# A helical minibinder against a RinA family regulator

The target is a RinA family phage transcriptional regulator from Anaerococcus, or possibly one domain of it.

Target sequence: MNYRKIRESRKRRENIEIVKVRLSNYGKNLKLIDDIRAEIVEKRDRLDALRCGWSDSDPTFSGGTSQEEKIILILDEIKFLEDEIRKILLDCEEISNAIAKLNDNMLQSIVFRLWVYDKYSDKHDTIRGIARKYDLSKNMIWRKSDTALLSIYKSLYND

Starting binder: MSFEELAKAILNADEDDRAELLKEFFDMLIELDRDDSSSPEEIENGFKMFFDALEEVREKRKQ

Predicted structure:
Amino acid sequence: MNYRKIRESRKRRENIEIVKVRLSNYGKNLKLIDDIRAEIVEKRDRLDALRCGWSDSDPTFSGGTSQEEKIILILDEIKFLEDEIRKILLDCEEISNAIAKLNDNMLQSIVFRLWVYDKYSDKHDTIRGIARKYDLSKNMIWRKSDTALLSIYKSLYND
Amino acid sequence: MSFEELAKAILNADEDDRAELLKEFFDMLIELDRDDSSSPEEIENGFKMFFDALEEVREKRKQ
């Protein structure tokens, strides 16, 4: 038994799992952006109401904070959420670039179908459906997936 | 919106709008790739257009 080969095989599997997590998060993060944007809209509506709230509906209430302090808190929350979106989008570009560097449209398709939107996929994204689309065995699809994932790992971490 | 229209919009957008357009491009590419009636050639063209747009954005950011 070659213990060096066993150790290298374990590291390769660990690297593959790291990339799978990054790709799953990539798909989830693209959808998360919509949720964060909806939250920003809700906060901007509340901000507009406070700024237009020189009506009598709020003359004596502060809840322990002034109206100006409430506005500043909402603005800080919006800024934080906008910064979160920016960070997510930068990470998304990094993953997209790593997938682009595969230079193989079949590998790119396999990676997207299996690991980017597998949680949100319908019947077209099963391993059986992918194998049928490309007229390959399921084992070949898994092997191509591992090849792509290792290449993505090198693009993300060996630069 | 078509892939060609998205690619043009991405080239002309600021960073925040460009990221949104790339997400739309991603969604359209996934739908094309999922469609059983899509040919391998159509899927390859979609991937090519998407990754060409990404490369254009990277070239602009180097400046």

The starting design is a helical protein of 63 residues, and it has no reliably modeled placement on the target. All structures here are computed, so every effect on binding is a prediction rather than a measurement. Each variant is built on, and compared with, the best design so far: the incumbent.

## The binder's loop and its flanking helices

Changing D to N at position 33, D to Y at 35 and D to R at 36 produces weaker predicted binding. Three negative charges disappear from the end of helix 2 and the following loop, but with neither design settled on the target, no contact explains the loss.

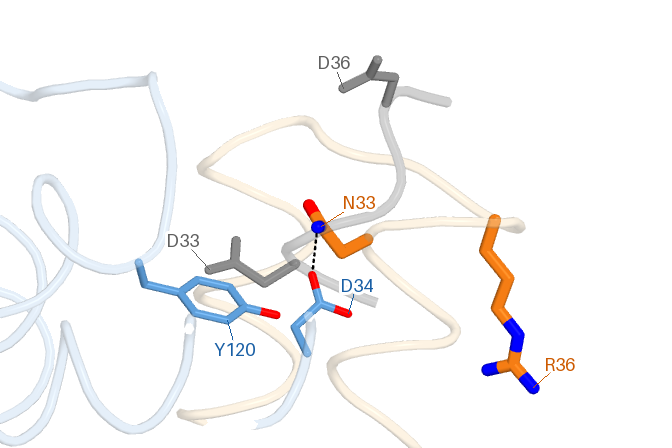
The changes at binder positions 33 and 36 near target D34 and Y120, with the old binder overlaid on the new pose; in close-ups, old side chains are gray, new ones orange and target residues blue. These views use one predicted model apiece and draw its polar contacts as dashes; a bond that most other predictions lack is treated as absent in the text.

For L to M at position 54 with R to T at 61, both in helix 3, predicted binding stays about level. The placement remains uncertain, so this says little about what either position needs.

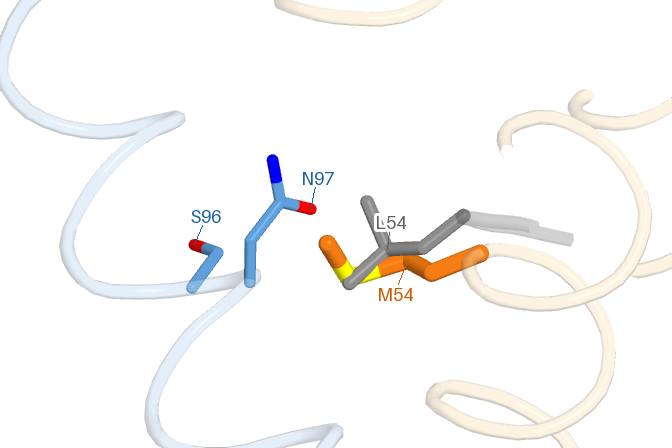
L to M at binder position 54, with target S96 and N97.

With S to Y at position 38, the binder's modeled hold loosens. A large ring replaces a small polar side chain in the loop, though there is no dependable pose to show why that costs anything.

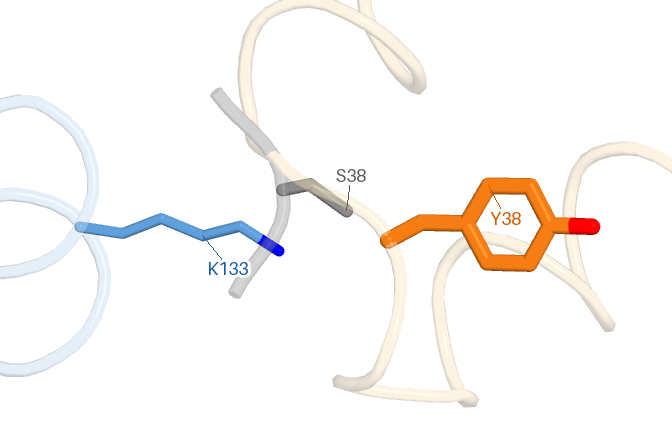
S to Y at binder position 38, with target K133.

Changing R to E at position 34 and R to S at 58 leaves predicted binding much as it is. The binder sheds two positive charges and still finds no clear placement, so the starting design remains the incumbent.

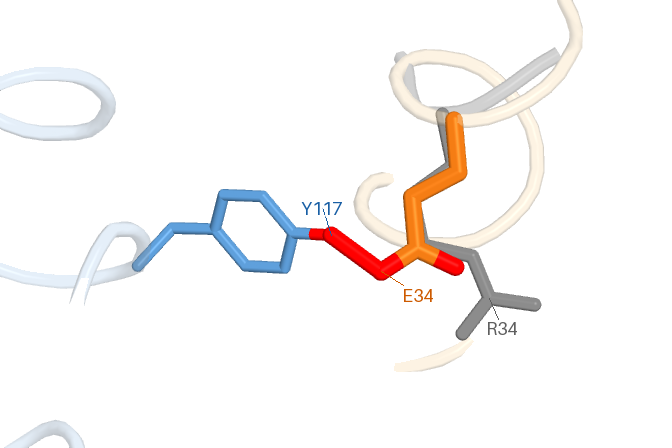
R to E at binder position 34 near target Y117, with the old binder overlaid on the new pose.

The result of E to V at position 20 with F to Y at 50 is tighter predicted binding. A credible pose now emerges: binder V20 rests against target R37, while binder Y50 makes no consistent contact. Valine may suit the hydrocarbon stretch of the arginine, but the two changes are not tested apart. Both carry forward in the new incumbent.

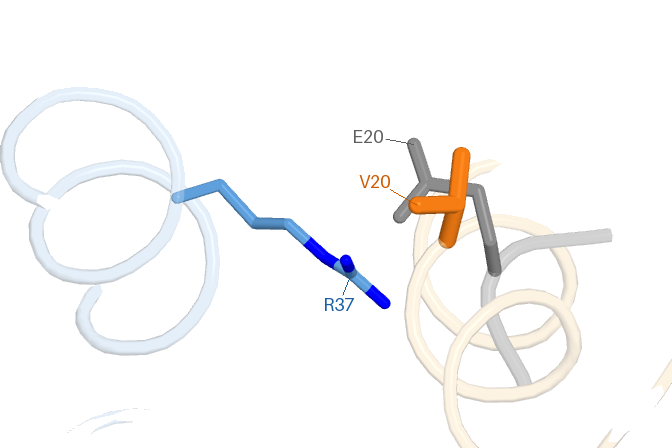
E to V at binder position 20, with target R37.

For L to V at position 29 with E to F at both 41 and 44, predicted binding deteriorates. In the incumbent, binder L29 grazes target F112, binder E44 lies against target N105, and binder E41 has no regular partner. The variant loses its defined pose, perhaps because two bulky rings fit poorly beside a polar patch.

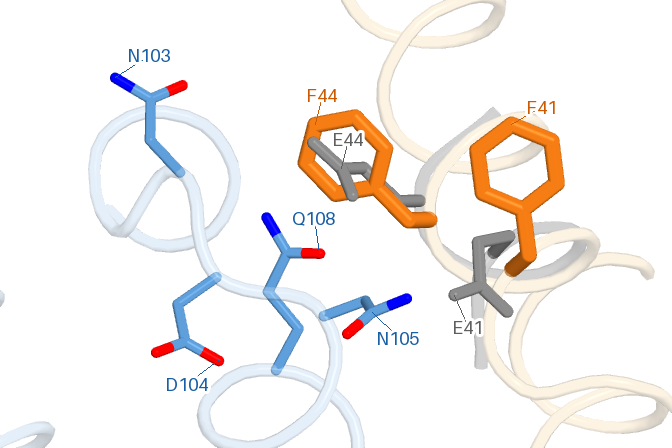
E to F at binder positions 41 and 44 near target N103, D104, N105 and Q108, with the variant overlaid on the earlier design's pose.

With A to S at position 19, L to N at 22 and S to T at 38, the modeled hold weakens. Binder A19 sits against target L89, binder L22 brushes target L89, C92 and S96, and binder S38 hydrogen-bonds to target K133. After the changes, the placement is uncertain. Polar groups beside a leucine and a branched residue in the loop are both plausible costs.

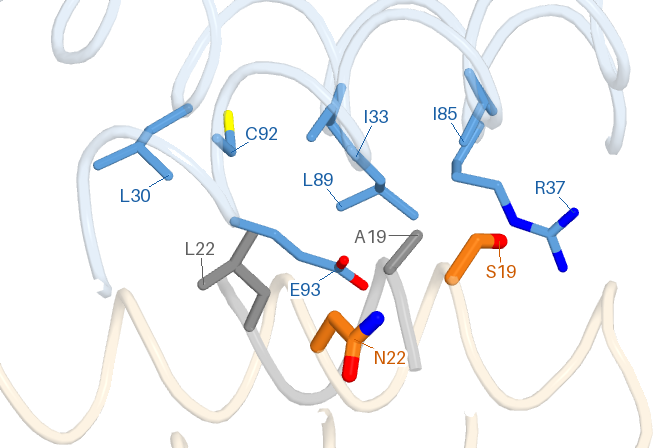
A to S at binder position 19 and L to N at 22, with target L30, I33, R37, I85, L89, C92 and E93.

## The faces against target D34 and F112

Changing K to I at position 23, D to K at 27 and F to I at 47 greatly strengthens predicted binding. Binder K23 meets target L30 and forms a salt bridge with target D34; isoleucine keeps both neighbors and adds the target's nonpolar I33. The salt bridge passes to binder K27, which also lies against target Y120, though near the like charge of target R37. The D27 it replaces has no stable contact.

On helix 3, binder I47 retains the phenylalanine's contacts with target Q108 and F112 and adds N105 and S109. Elsewhere, binder E24 pairs with target R37, and binder F26 and I30 reach target Y120. Moving the lysine one helical turn seems to allow both nonpolar packing and charge pairing, but no change can be credited alone. All three enter the incumbent.

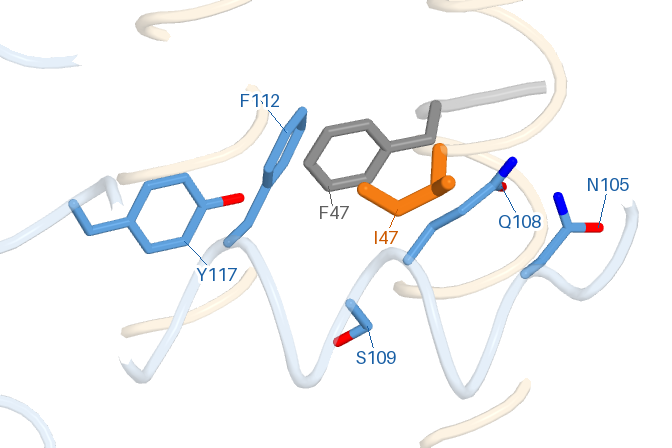
F to I at binder position 47 near target N105, Q108, S109, F112 and Y117, with the old binder overlaid on the new pose.

Combining E to K at position 15, E to I at 44 and F to L at 51 gives much weaker predicted binding. In the incumbent, binder E15 just reaches target R86, binder E44 meets target N105 and M106, and binder F51 nestles among target I99, A100, Q108 and F112. The variant has no reliable pose. Leucine may underfill that largely nonpolar site, and lysine may be repelled by the arginine.

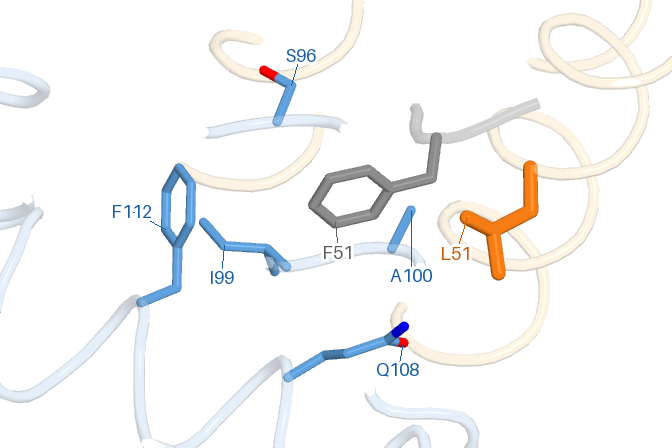
F to L at binder position 51, with target S96, I99, A100, Q108 and F112.

## Helix 3 and the surface around target E93

For I to L at position 43 with R to H at 58, predicted binding falls sharply. Binder I43 leans on target K133, whereas leucine only skims target S109. Binder R58 lies along target E93 and N97, hydrogen-bonding to N97; histidine contacts and bonds to E93 alone. Hydrogen bonds from binder R34 to target S121 and from the loop to target K133 also vanish, suggesting a disturbance beyond the two sites.

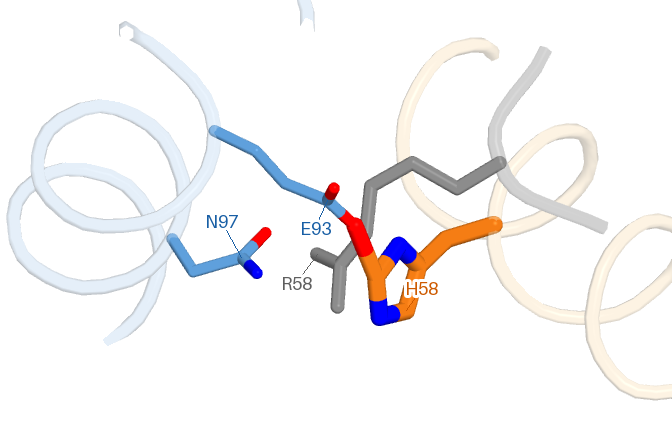
R to H at binder position 58, with target E93 and N97.

With V to I at position 20 and L to F at 54, the modeled hold loosens greatly. Binder position 20 loses its contact with target R37, position 54 its faint touch on target S96, and I47 its contact with target N105. Both side chains grow yet touch less, so the added bulk may disturb how the helices sit.

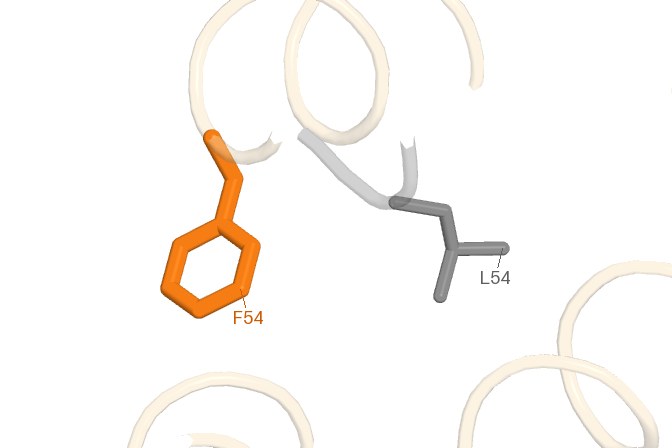
L to F at binder position 54, with the old binder overlaid on the new pose and no target residue near enough to draw.

Changing R to I at position 61 greatly weakens predicted binding. The arginine lies against target L90 and forms a salt bridge with target E93, while the short, uncharged isoleucine keeps neither. Distant contacts with target N105, M106 and K133 also go. The arginine probably anchors this end of helix 3 in the present pose; the earlier tolerance of threonine came in a design with no settled pose.

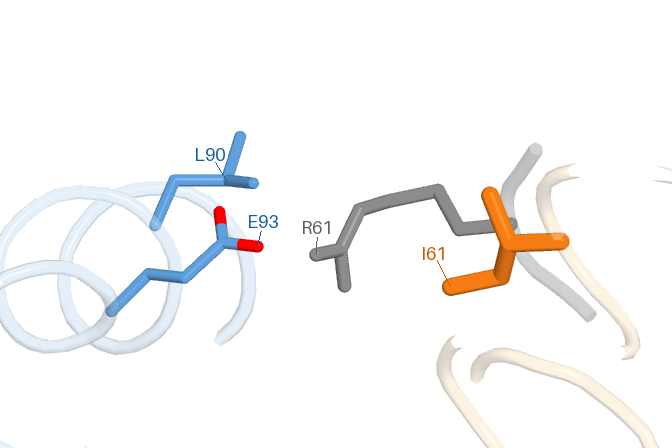
R to I at binder position 61, with target L90 and E93.

On its own, R to Q at position 58 yields far weaker predicted binding. Glutamine hydrogen-bonds to both target E93 and N97, but no longer packs against N97. Binder D36 also loses its backbone hydrogen bond to target K133, and binder I47 leaves target N105. Arginine's reach and charge beside the acidic E93 may matter more than hydrogen bonding. That also fits the histidine variant, while serine was tried only before a pose emerged.

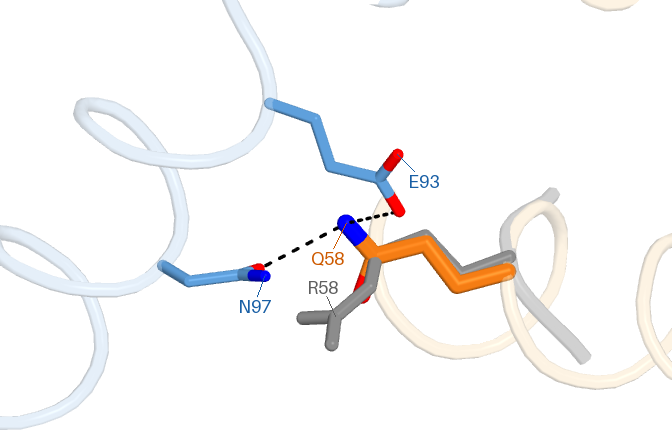
R to Q at binder position 58, with target E93 and N97.

For I to G at position 30, D to A at 33 and R to Q at 58, predicted binding drops steeply. Binder I30 rests on target Y117 and Y120, and binder D33 meets target Y117 and forms a salt bridge with target R113. The variant lacks a defined pose. Glycine and alanine remove those side-chain contacts, but the glutamine is already very costly alone, so their share is unknown.

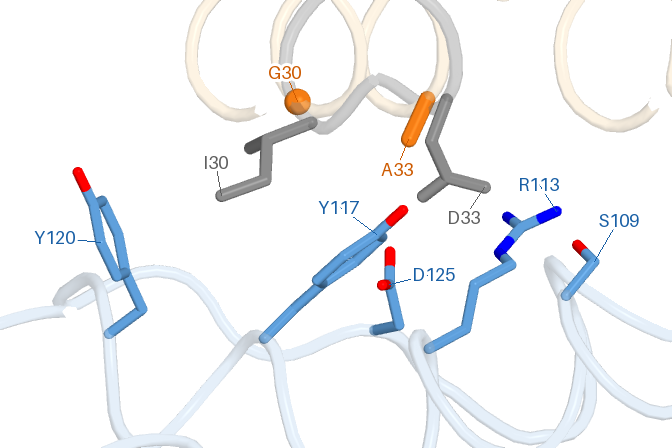
I to G at binder position 30 and D to A at 33 near target S109, R113, Y117, Y120 and D125, with the variant overlaid on the earlier design's pose.

## The ends of helix 2 and the face of helix 3

With E to D at position 15, D to Q at 16 and D to E at 17, the modeled hold slackens. Binder position 15 still just reaches target R86, and 17 still has no partner. Binder D16 forms a salt bridge with target R86 despite the nearby acidic E82, whereas glutamine only grazes target E82, D83 and R86. Losing the bridge may outweigh the relief from repulsion, though binder Y50 also slips off target F112.

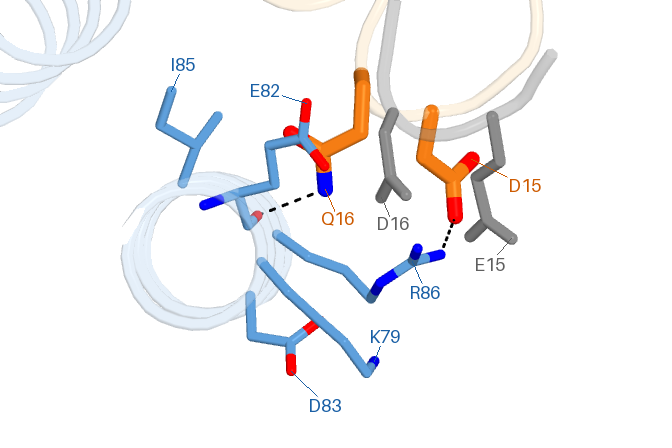
E to D at binder position 15 and D to Q at 16, with target K79, E82, D83, I85 and R86.

Changing R to F at position 34 strengthens predicted binding. The arginine hydrogen-bonds to target S121 and the backbone of target K123, and lies against that lysine. Phenylalanine gives up those bonds and packs against target Y117 and K123. Binder D33 gains a backbone hydrogen bond to target R113, while binder D36 loses one to target K133. The ring probably suits the tyrosine and the lysine's hydrocarbon stem, which glutamate, tried before any pose was settled, would cover poorly. This variant becomes the incumbent.

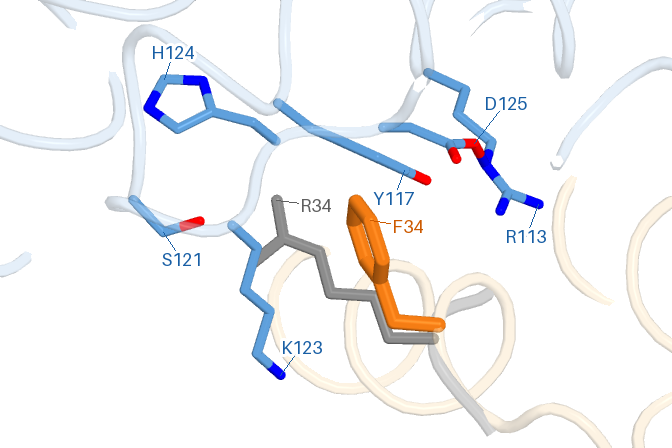
R to F at binder position 34, with target R113, Y117, S121, K123, H124 and D125.

Pairing R to Q at position 58 with R to I at 61 produces much weaker predicted binding. Binder R58 only lightly touches target E93 and N97 in this incumbent, and glutamine hydrogen-bonds to both, but binder I61 forfeits the salt bridge to E93. The pose shifts, taking binder I23 from target L30 to L89. As with each change alone, positive charge here appears to help position the whole binder.

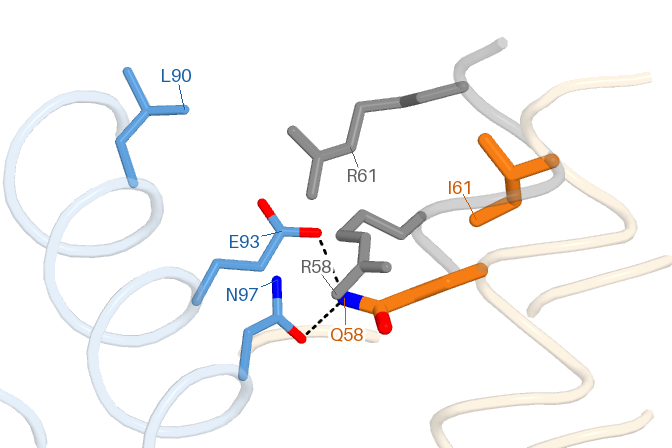
R to Q at binder position 58 and R to I at 61, with target L90, E93 and N97.

For I to M at position 47, predicted binding is essentially unchanged. Methionine meets the same target residues, N105, Q108, S109 and F112, suggesting that either aliphatic shape fits. Small contact changes around binder D33 and F34 bring no net gain, and the incumbent keeps isoleucine.

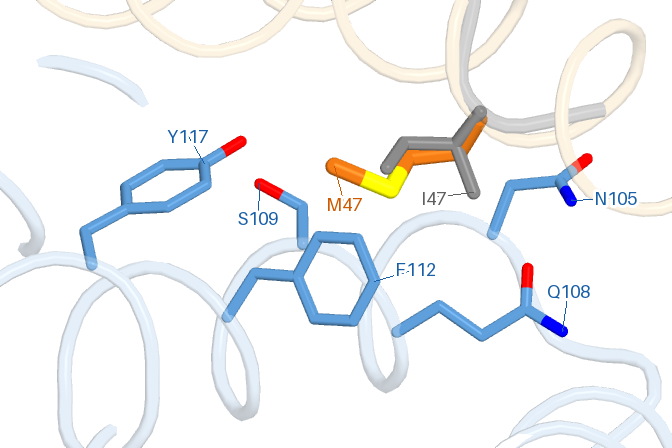
I to M at binder position 47, with target N105, Q108, S109, F112 and Y117.

## What the target wants from a binder

The best design carries V20, I23, K27, F34, I47 and Y50 in place of the starting residues. It has a confidently modeled interface and is predicted to bind far better than the start.

Final binder: MSFEELAKAILNADEDDRAVLLIEFFKMLIELDFDDSSSPEEIENGIKMYFDALEEVREKRKQ

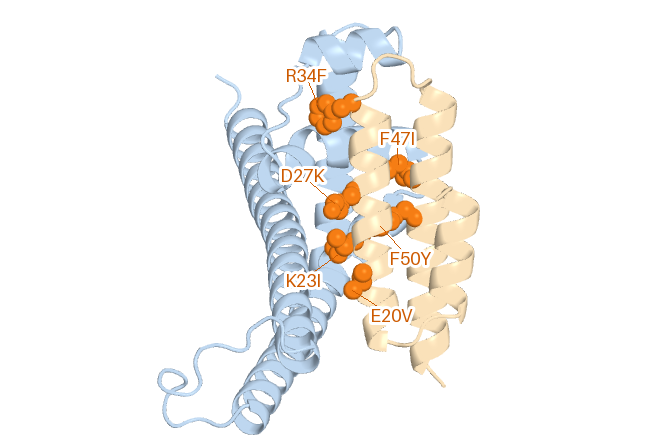
The final complex, with the target pale blue, the binder pale orange and side chains that differ from the start shown as orange spheres.

The predictions favor a nonpolar face spread over two binder helices. On helix 2, V20 meets target R37, I23 covers target L30 and I33, and F26, I30 and F34 gather around target Y117, with the first two also on Y120. On helix 3, I47, Y50 and F51 converge on target F112. Single changes support an aromatic ring at binder position 34 and either isoleucine or methionine at 47; the other assignments rest on contacts and combined changes.

Around that face, the models favor matched charges: binder D16 with target R86, E24 with target R37, K27 with target D34, E31 with target K123 and D33 with target R113. Arginines at binder positions 58 and 61, beside target E93, have the clearest support, since replacing either alone is very costly once the pose is established. A small serine at binder position 38 keeps the loop bonded to target K133.

The predictions argue against removing those arginines or enlarging that serine. More tentatively, they disfavor extra bulk at binder positions 20 and 54, polar residues at 19 and 22, hydrophobic replacements for E44 and a smaller side chain at 51.